Side Chains of a Minibinder Against a Solirubrobacter DUF3846 Protein

The surface to be covered is mostly helical, with a strand and some loops alongside. It offers aromatic and aliphatic side chains to pack against, mixed with charged and polar groups. It belongs to a DUF3846 domain-containing protein from Solirubrobacter, and an 87-residue minibinder meets it mainly with its strands.

Target sequence: MAGSLRCVFYDPEVLDPGSRLNDLAFEACARAEVAVYALAGDESVVEVGGELHAVATEEGSVAFVMRALGLRGDQCIGVGAALAATSVGTVWVGPLELEIRGTFVRVAEEEADLLYQAVISELAQRR

Starting binder sequence: HHIHAEDVVRVDILKIDRFELDRDDGSILRGAIIEVDAYDSDGNVYDAVLYLNLNTREVWLNIPGVGLEYLPMTEEELEALIERVLQ

Predicted structure:
Amino acid sequence: MAGSLRCVFYDPEVLDPGSRLNDLAFEACARAEVAVYALAGDESVVEVGGELHAVATEEGSVAFVMRALGLRGDQCIGVGAALAATSVGTVWVGPLELEIRGTFVRVAEEEADLLYQAVISELAQRR
Amino acid sequence: HHIHAEDVVRVDILKIDRFELDRDDGSILRGAIIEVDAYDSDGNVYDAVLYLNLNTREVWLNIPGVGLEYLPMTEEELEALIERVLQ
Repeated sequence: MAGSLRCVFYDPEVLDPGSRLNDLAFEACARAEVAVYALAGDESVVEVGGELHAVATEEGSVAFVMRALGLRGDQCIGVGAALAATSVGTVWVGPLELEIRGTFVRVAEEEADLLYQAVISELAQRR
Repeated sequence: HHIHAEDVVRVDILKIDRFELDRDDGSILRGAIIEVDAYDSDGNVYDAVLYLNLNTREVWLNIPGVGLEYLPMTEEELEALIERVLQ
């Protein structure tokens, strides 16, 4: 069984910034004590609703945060194809990846509420 | 003011968004995000979201300010929801 979800890393470029479900996802994570980090260009991540801004030069910022917080890959998910190169245990991707079907999720809407879909599914599944 | 899943007596479906995740072991997780208006017994209406896991046939309710809670449904209610989602 996968471990409890402890951390979400996401790529802001895959979100619909106008969707109300983004804030609902952040709230669901906060209530479940799941930390959330946004990719912030130039090999950095920023904690959503917190104060941590991590920049790493060699191992990558996601790996740095996971090591600093003592997290295993099975305690983390990634949202967006940019997270596929990290050691998070599961990566959720949107319909923009139409050529190959690995870990990608096809959604009904082009912009898709991918962060919300991933967060809610993983929180429910790992409870 | 908070309501919980047990206080909801009816939902009206506003939007259904199905999705699938291909897992490393070759299995497929199938789910649906269902935006609803949720009603309590007093007729108050709440913005809410249902998550249906089609593999497990479990339904979860997410109400702003409350978080994610399991929503117990009768077999009849669940079958109707799944039928609607798979239309």

Every structure and binding effect here is predicted by computation; none is measured.

At the start, binder I33, V49 and N62 gather around target Y116, while binder Y51, W60 and L68 cover the target from I120 to R127. Binder F19 and L21 rest against target V105, and binder E35 forms a salt bridge with target R20. Each candidate makes mutations in the reference, the best binder so far, which is initially this starting design.

Is the Y51F variant a weaker or stronger partner for the target? Prediction: much weaker. Binder Y51, on the third strand, lies against target I120, S121 and A124. Phenylalanine keeps the ring and drops only the hydroxyl, yet the candidate cannot be placed reliably on the target. The contacts do not explain so large a loss.

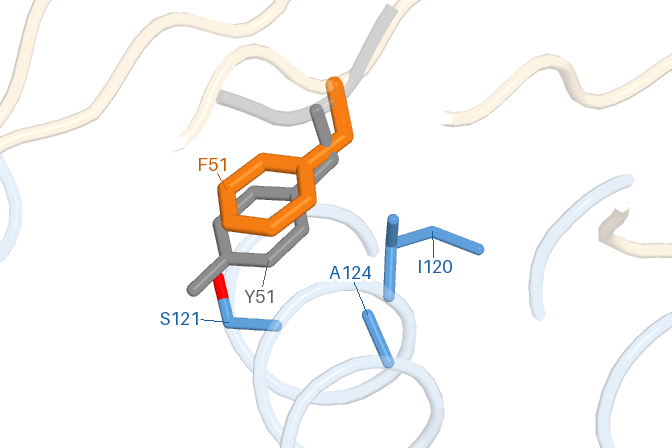
Y51F beside target I120, S121 and A124, with the old side chain in gray, the new one in orange and target residues in blue. Dashes in these pictures mark polar contacts in a single prediction; the text counts only contacts that most of the models share.

Would L68H strengthen the binder's grip? Prediction: no, it weakens it greatly. Binder L68, on the fifth strand, nestles among target I120, L123 and A124, and makes a backbone hydrogen bond to target R127. With histidine, no dependable complex emerges, plausibly because a polar ring suits this hydrophobic patch poorly.

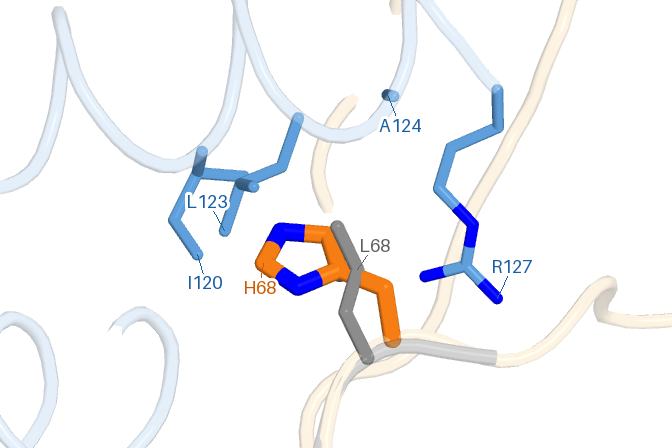
L68H overlaid on the reference, with target I120, L123, A124 and R127.

Gain, loss or no change from D17E, F19Y and D22Q? Prediction: a large loss. On the binder's first strand, F19 presses against target V105 and Q117, while the two aspartates only graze the target. The candidate's position becomes uncertain. An added hydroxyl in a packed site may be costly, but the three effects cannot be separated.

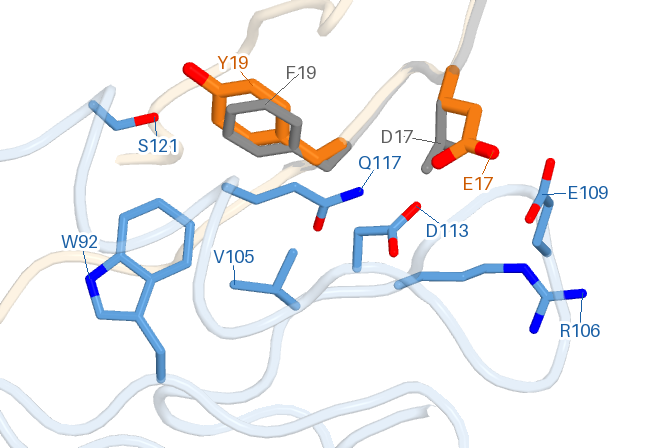
F19Y and D17E overlaid on the reference, near target W92, V105, D113 and Q117.

How should L68W rank against the reference in binding? Prediction: far below it. Tryptophan offers ample hydrophobic surface to target I120, L123 and A124, yet the binder finds no settled placement. Together with the histidine result, this suggests that leucine's size and branched shape matter as well as its hydrophobicity.

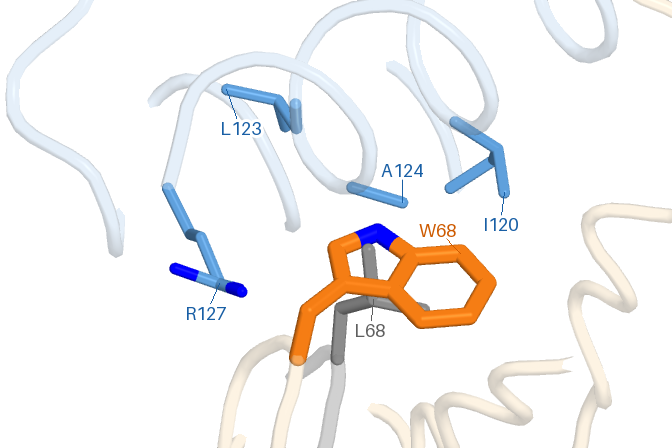
L68W with target I120, L123, A124 and R127.

Do K15M, A48D and N62Y make a weaker or stronger partner? Prediction: far weaker. Binder K15 has no lasting target contact, A48 brushes target R20, and N62, on the fourth strand, hydrogen-bonds to target Y116. The new interface is too uncertain to read. Swapping that compact amide for a bulky ring is one possible cause.

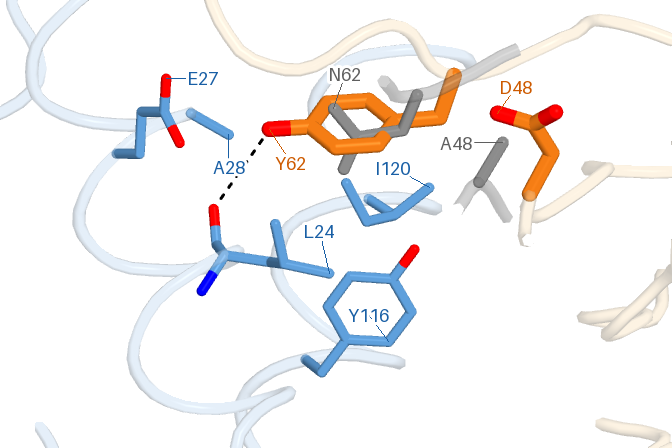
N62Y and A48D with target L24, E27, Y116 and I120.

Would D17N, Y51F and P64E tighten the grip? Prediction: no, they loosen it. Binder F51 retains the packing against target I120, S121 and A124, while N17 gives up a faint contact with target Q117. In a binder loop, P64 rests on target L24, whereas glutamate only skims target L24 and E27. Binder L68 also loses its backbone bond to target R127. Removing the rigid proline may unsettle this region, though its effect is not isolated.

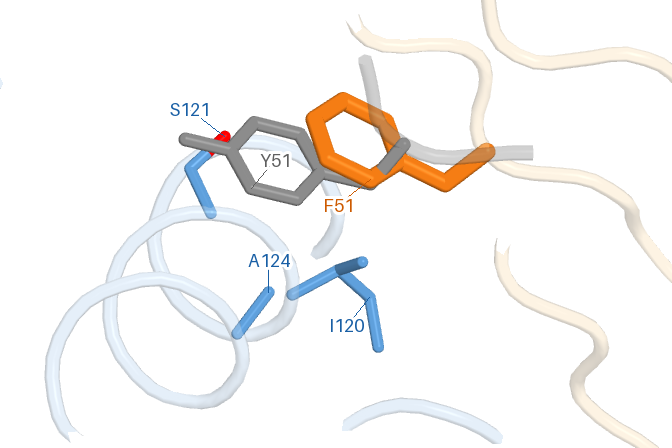
Y51F with target I120, S121 and A124.

Is there a gain, a loss or no change from D17N, D24L and V49A? Prediction: a heavy loss. Binder D17 and D24 lightly touch target Q117 and T103, respectively, while V49, on the third strand, sits against target Y116. No reliable arrangement remains. Alanine may be too short to support that ring, although the other mutations could contribute.

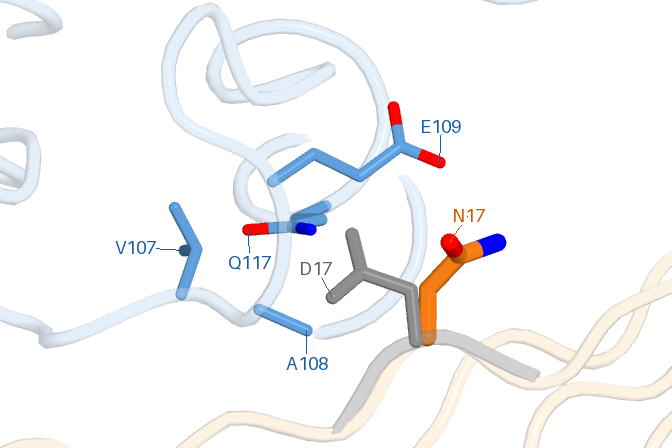
D17N overlaid on the reference, with target V107, A108, E109 and Q117.

Where should D47K rank in binding? Prediction: far below the reference. Binder D47, on the third strand, scarcely reaches target R20, but with lysine the complex is no longer well defined. Charges act without close packing, so turning an attraction to arginine into a repulsion is a reasonable explanation.

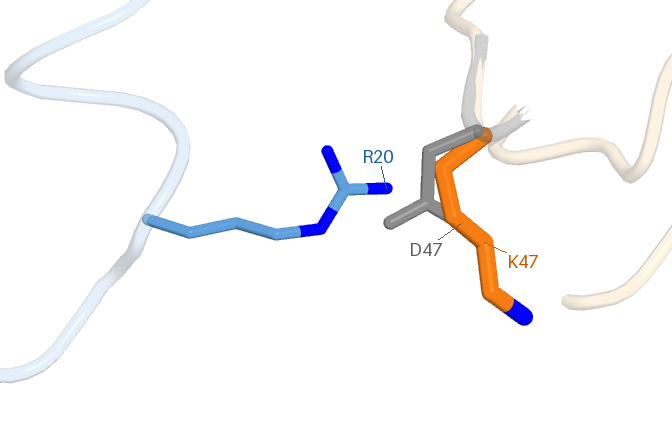
D47K overlaid on the reference, beside target R20.

Is the candidate with R18M, L21M and L68H weaker or stronger? Prediction: much weaker. Binder R18 has no regular target partner, while L21, also on the first strand, meets target W92 and V105. The new contacts cannot be assigned. L68H is damaging by itself, so we learn little about either methionine.

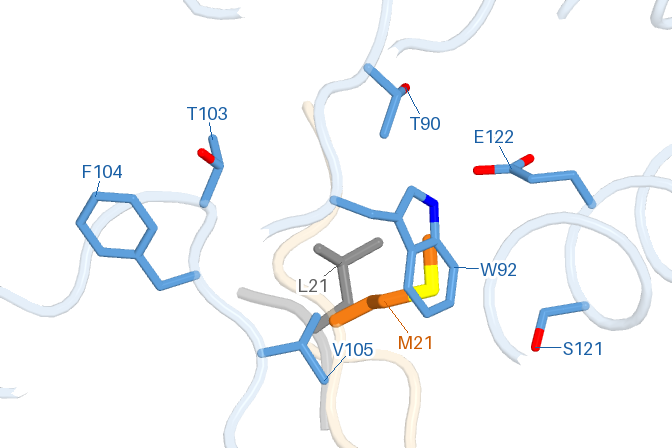
L21M overlaid on the reference, near target W92, F104 and V105.

Would R18F, R23Q and V49L strengthen binding? Prediction: no, they weaken it sharply. Binder R18 does not steadily engage the target, but R23 hydrogen-bonds to target Q125 and V49 supports target Y116. The candidate has no trustworthy placement. Glutamine may lack arginine's reach, or leucine may crowd the tyrosine; neither is tested alone.

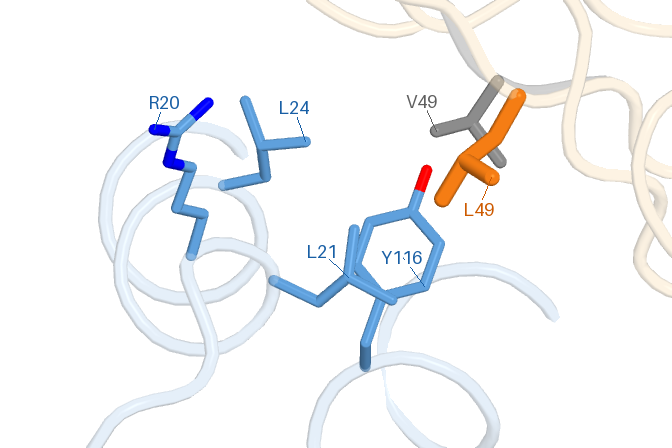
V49L with target R20, L21, L24 and Y116.

Gain, loss or no change from I63A? Prediction: a gain. Binder I63, on the fourth strand, has no consistent target contact, and alanine only grazes target L24 and E27. Next door, however, binder N62 now packs against target Y116 as well as hydrogen-bonding to it. The smaller side chain may let the strand settle closer. I63A is carried forward in the new reference.

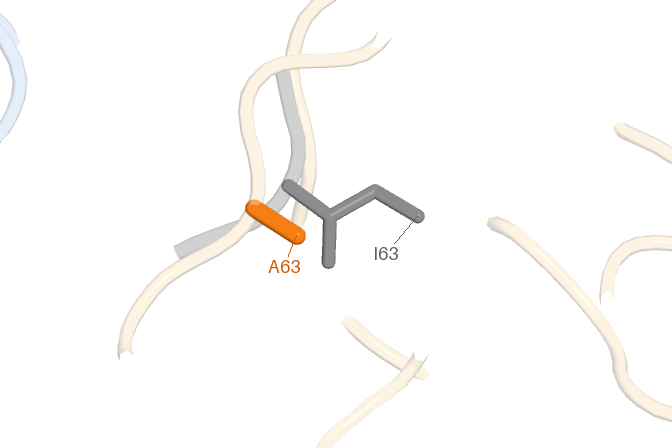
I63A, with no target residue close enough to be drawn.

How should L21F, R23Y and D24N rank against this reference in binding? Prediction: far below it. Binder L21 now lies against target W92, R106 and V107, binder R23 just reaches target Q125, and the binder's loop residue D24 rests on target T103. The mutations leave the binding arrangement unresolved. Two new rings on one strand may be hard to accommodate, but no single cause can be assigned.

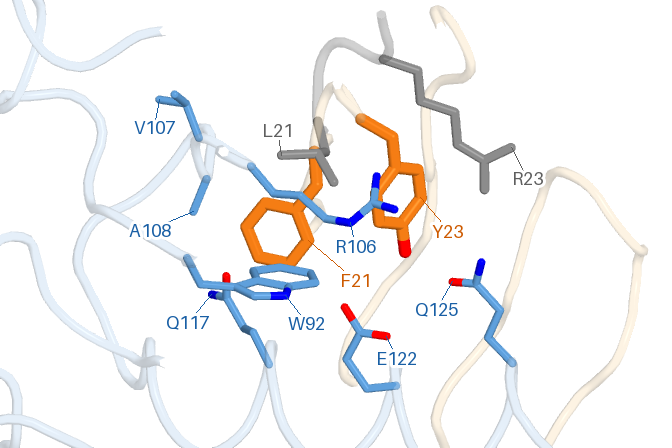
L21F and R23Y overlaid on the reference, near target W92, R106, V107 and Q125.

Is the I33L variant a weaker or stronger partner? Prediction: weaker. Binder I33, on the second strand, leans on target Y116. Leucine keeps that contact and adds target Q117, so the contacts alone do not account for the decline. Isoleucine branches next to the backbone, which generally suits strands and may give a better fit here.

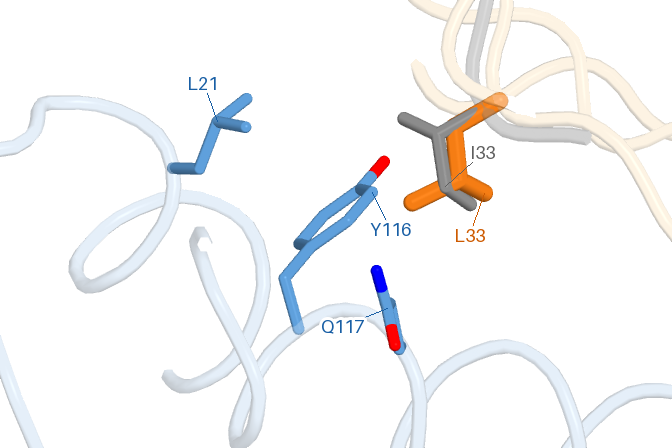
I33L with target L21, Y116 and Q117.

Would G67W give a firmer hold? Prediction: no, a far weaker one. Binder G67, on the fifth strand, makes glancing contact with target A28 and R31. With tryptophan, the binder cannot be positioned with confidence. There may be no room for the rings, or the backbone may need glycine's flexibility.

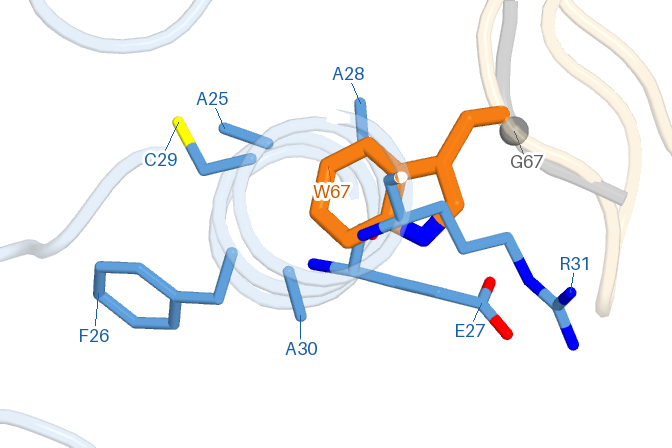
G67W overlaid on the reference, near target E27, A28 and R31.

Does A48F bring a gain, a loss or no change? Prediction: a large loss. At this third-strand position, alanine and phenylalanine both merely brush target R20, so the contacts offer no explanation. The extra bulk might disturb the binder's own packing.

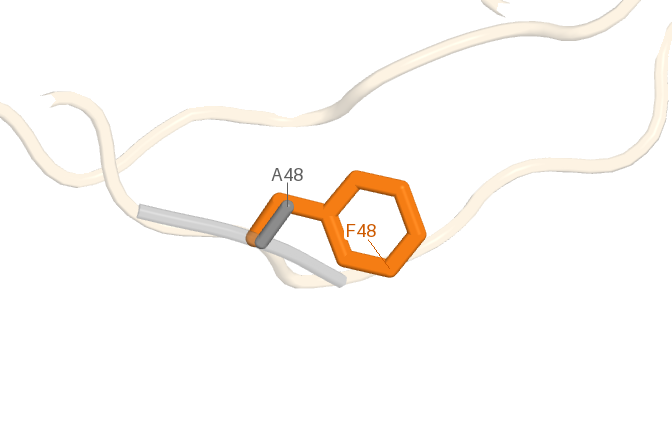
A48F, with no target residue near enough to be drawn.

Where does R23E stand in binding? Prediction: far below the reference. Binder R23, on the first strand, has only slight contact with target Q125 in this reference, yet glutamate leaves no clear bound arrangement. So light a touch hardly explains the result, and arginine's positive charge may matter over a longer range.

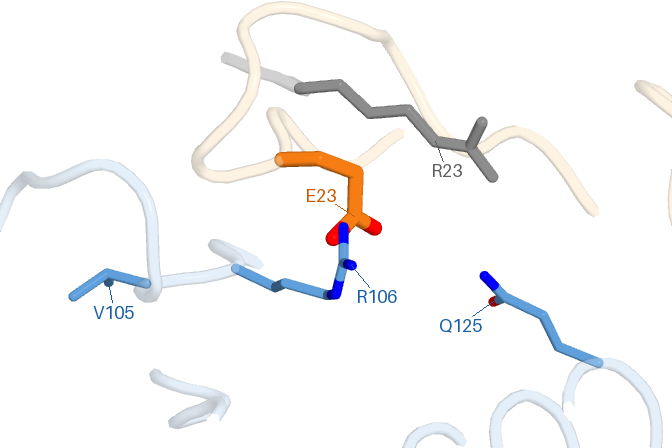
R23E overlaid on the reference, with target V105, R106 and Q125.

Do R18I, L21R and Y51F make a weaker or stronger partner? Prediction: much stronger. Binder L21 contacts target W92, R106 and V107; arginine keeps the packing against W92 and adds a hydrogen bond to target Q117. Its long hydrocarbon stem and polar tip seem suited to this mixed surface. Binder position 18 has no stable target contact either way, though isoleucine generally favors strands. Binder F51 covers target I120, S121 and A124 just as tyrosine does.

The new hydrogen bond is an appealing explanation, but no candidate isolates L21R. Notice also that Y51F alone is predicted to be very harmful in the starting design, so its effect may depend on its surroundings. All three mutations join I63A in the new reference.

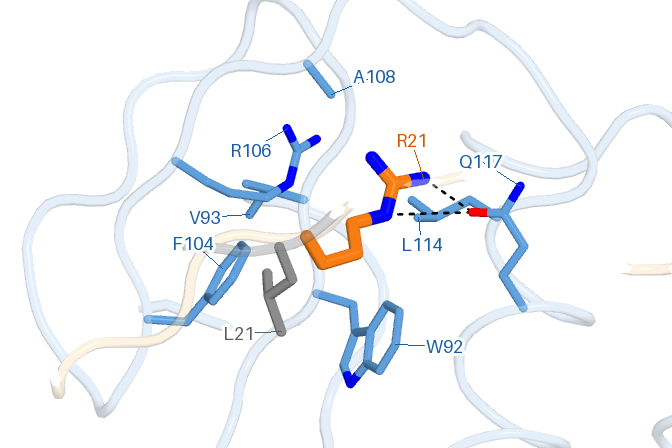
L21R with target W92, F104, R106 and Q117.

Would N62M strengthen the grip? Prediction: no, it weakens it greatly. Binder N62 both touches and hydrogen-bonds to target Y116. Methionine lies against target L24 and I120 instead. These hydrophobic contacts apparently cannot replace a well-placed amide next to the tyrosine.

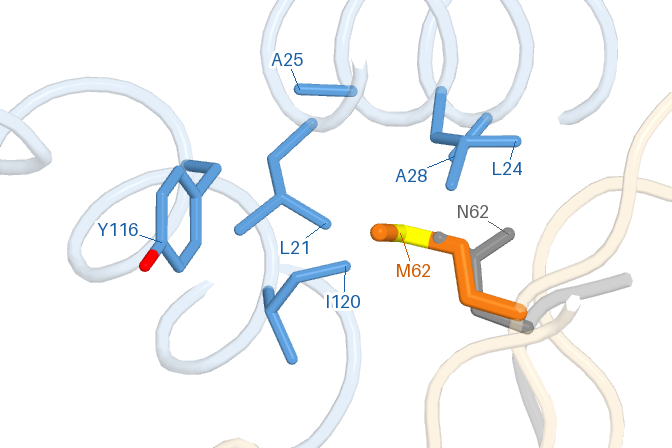
N62M with target L24, Y116 and I120.

Gain, loss or no change from R21K, L29Y and F51E? Prediction: a large loss. Binder R21 and the second-strand L29 both meet target W92, with R21 also bonding to target Q117, while binder F51 covers target I120, S121 and A124. The candidate yields no reliable complex. Placing a charge on that largely nonpolar patch is a likely cost, though all three mutations alter contacting residues.

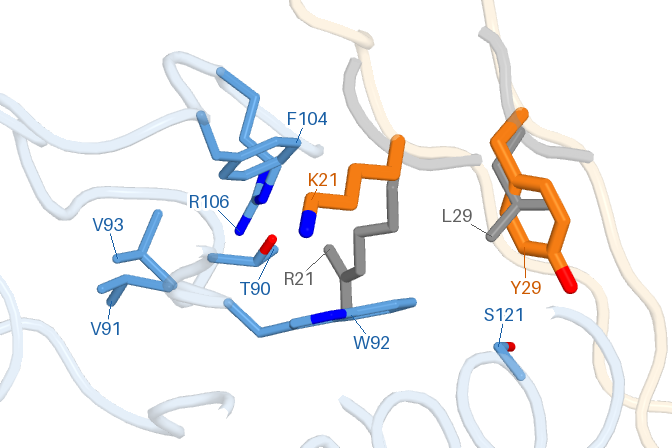
R21K and L29Y overlaid on the reference, near target W92, F104 and R106.

The best design overall carries R18I, L21R, Y51F and I63A. It is predicted to bind far better than the start, with a confidently modelled interface.

Final binder sequence: HHIHAEDVVRVDILKIDIFERDRDDGSILRGAIIEVDAYDSDGNVYDAVLFLNLNTREVWLNAPGVGLEYLPMTEEELEALIERVLQ

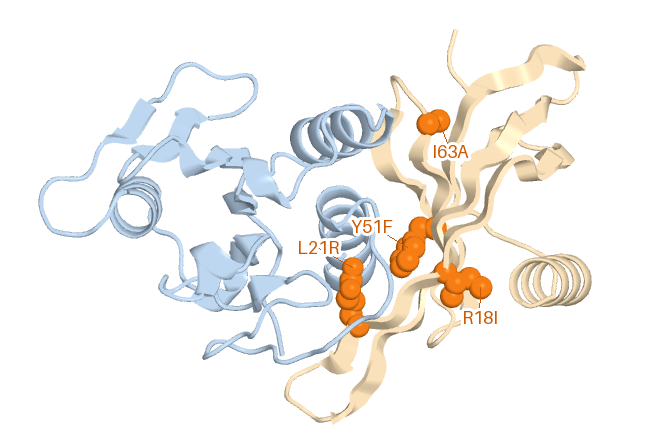
The whole final complex, with the target in pale blue, the binder in pale orange and side chains that differ from the start as orange spheres.

What, then, does this target want? The predictions favor a close fit around target Y116, with branched I33 and V49 on the binder and a hydrogen-bonding asparagine at 62, helped by a small alanine at 63. Along the target helix from I120 to R127, they favor leucine at binder position 68, accompanied by aromatic rings at 51 and 60. Around target W92, the best design uses binder F19, L29 and R21, whose polar tip also reaches target Q117.

Elsewhere, the favored design keeps binder R23 bonded to target Q125, P64 against target L24, and acidic E35 and D47 near target R20. The backbone of binder G65 bonds to target E27 and R31. Binder E35, W60 and G65 are never varied, so their value is inferred only from contacts.

The predictions argue against reversing the charges at binder positions 23 and 47, placing rings at 48, 67 or 68, and using leucine at 33 or methionine at 62. They favor side chains matched in shape and polarity over simple hydrophobic bulk, even at positions that seem hardly to meet the target.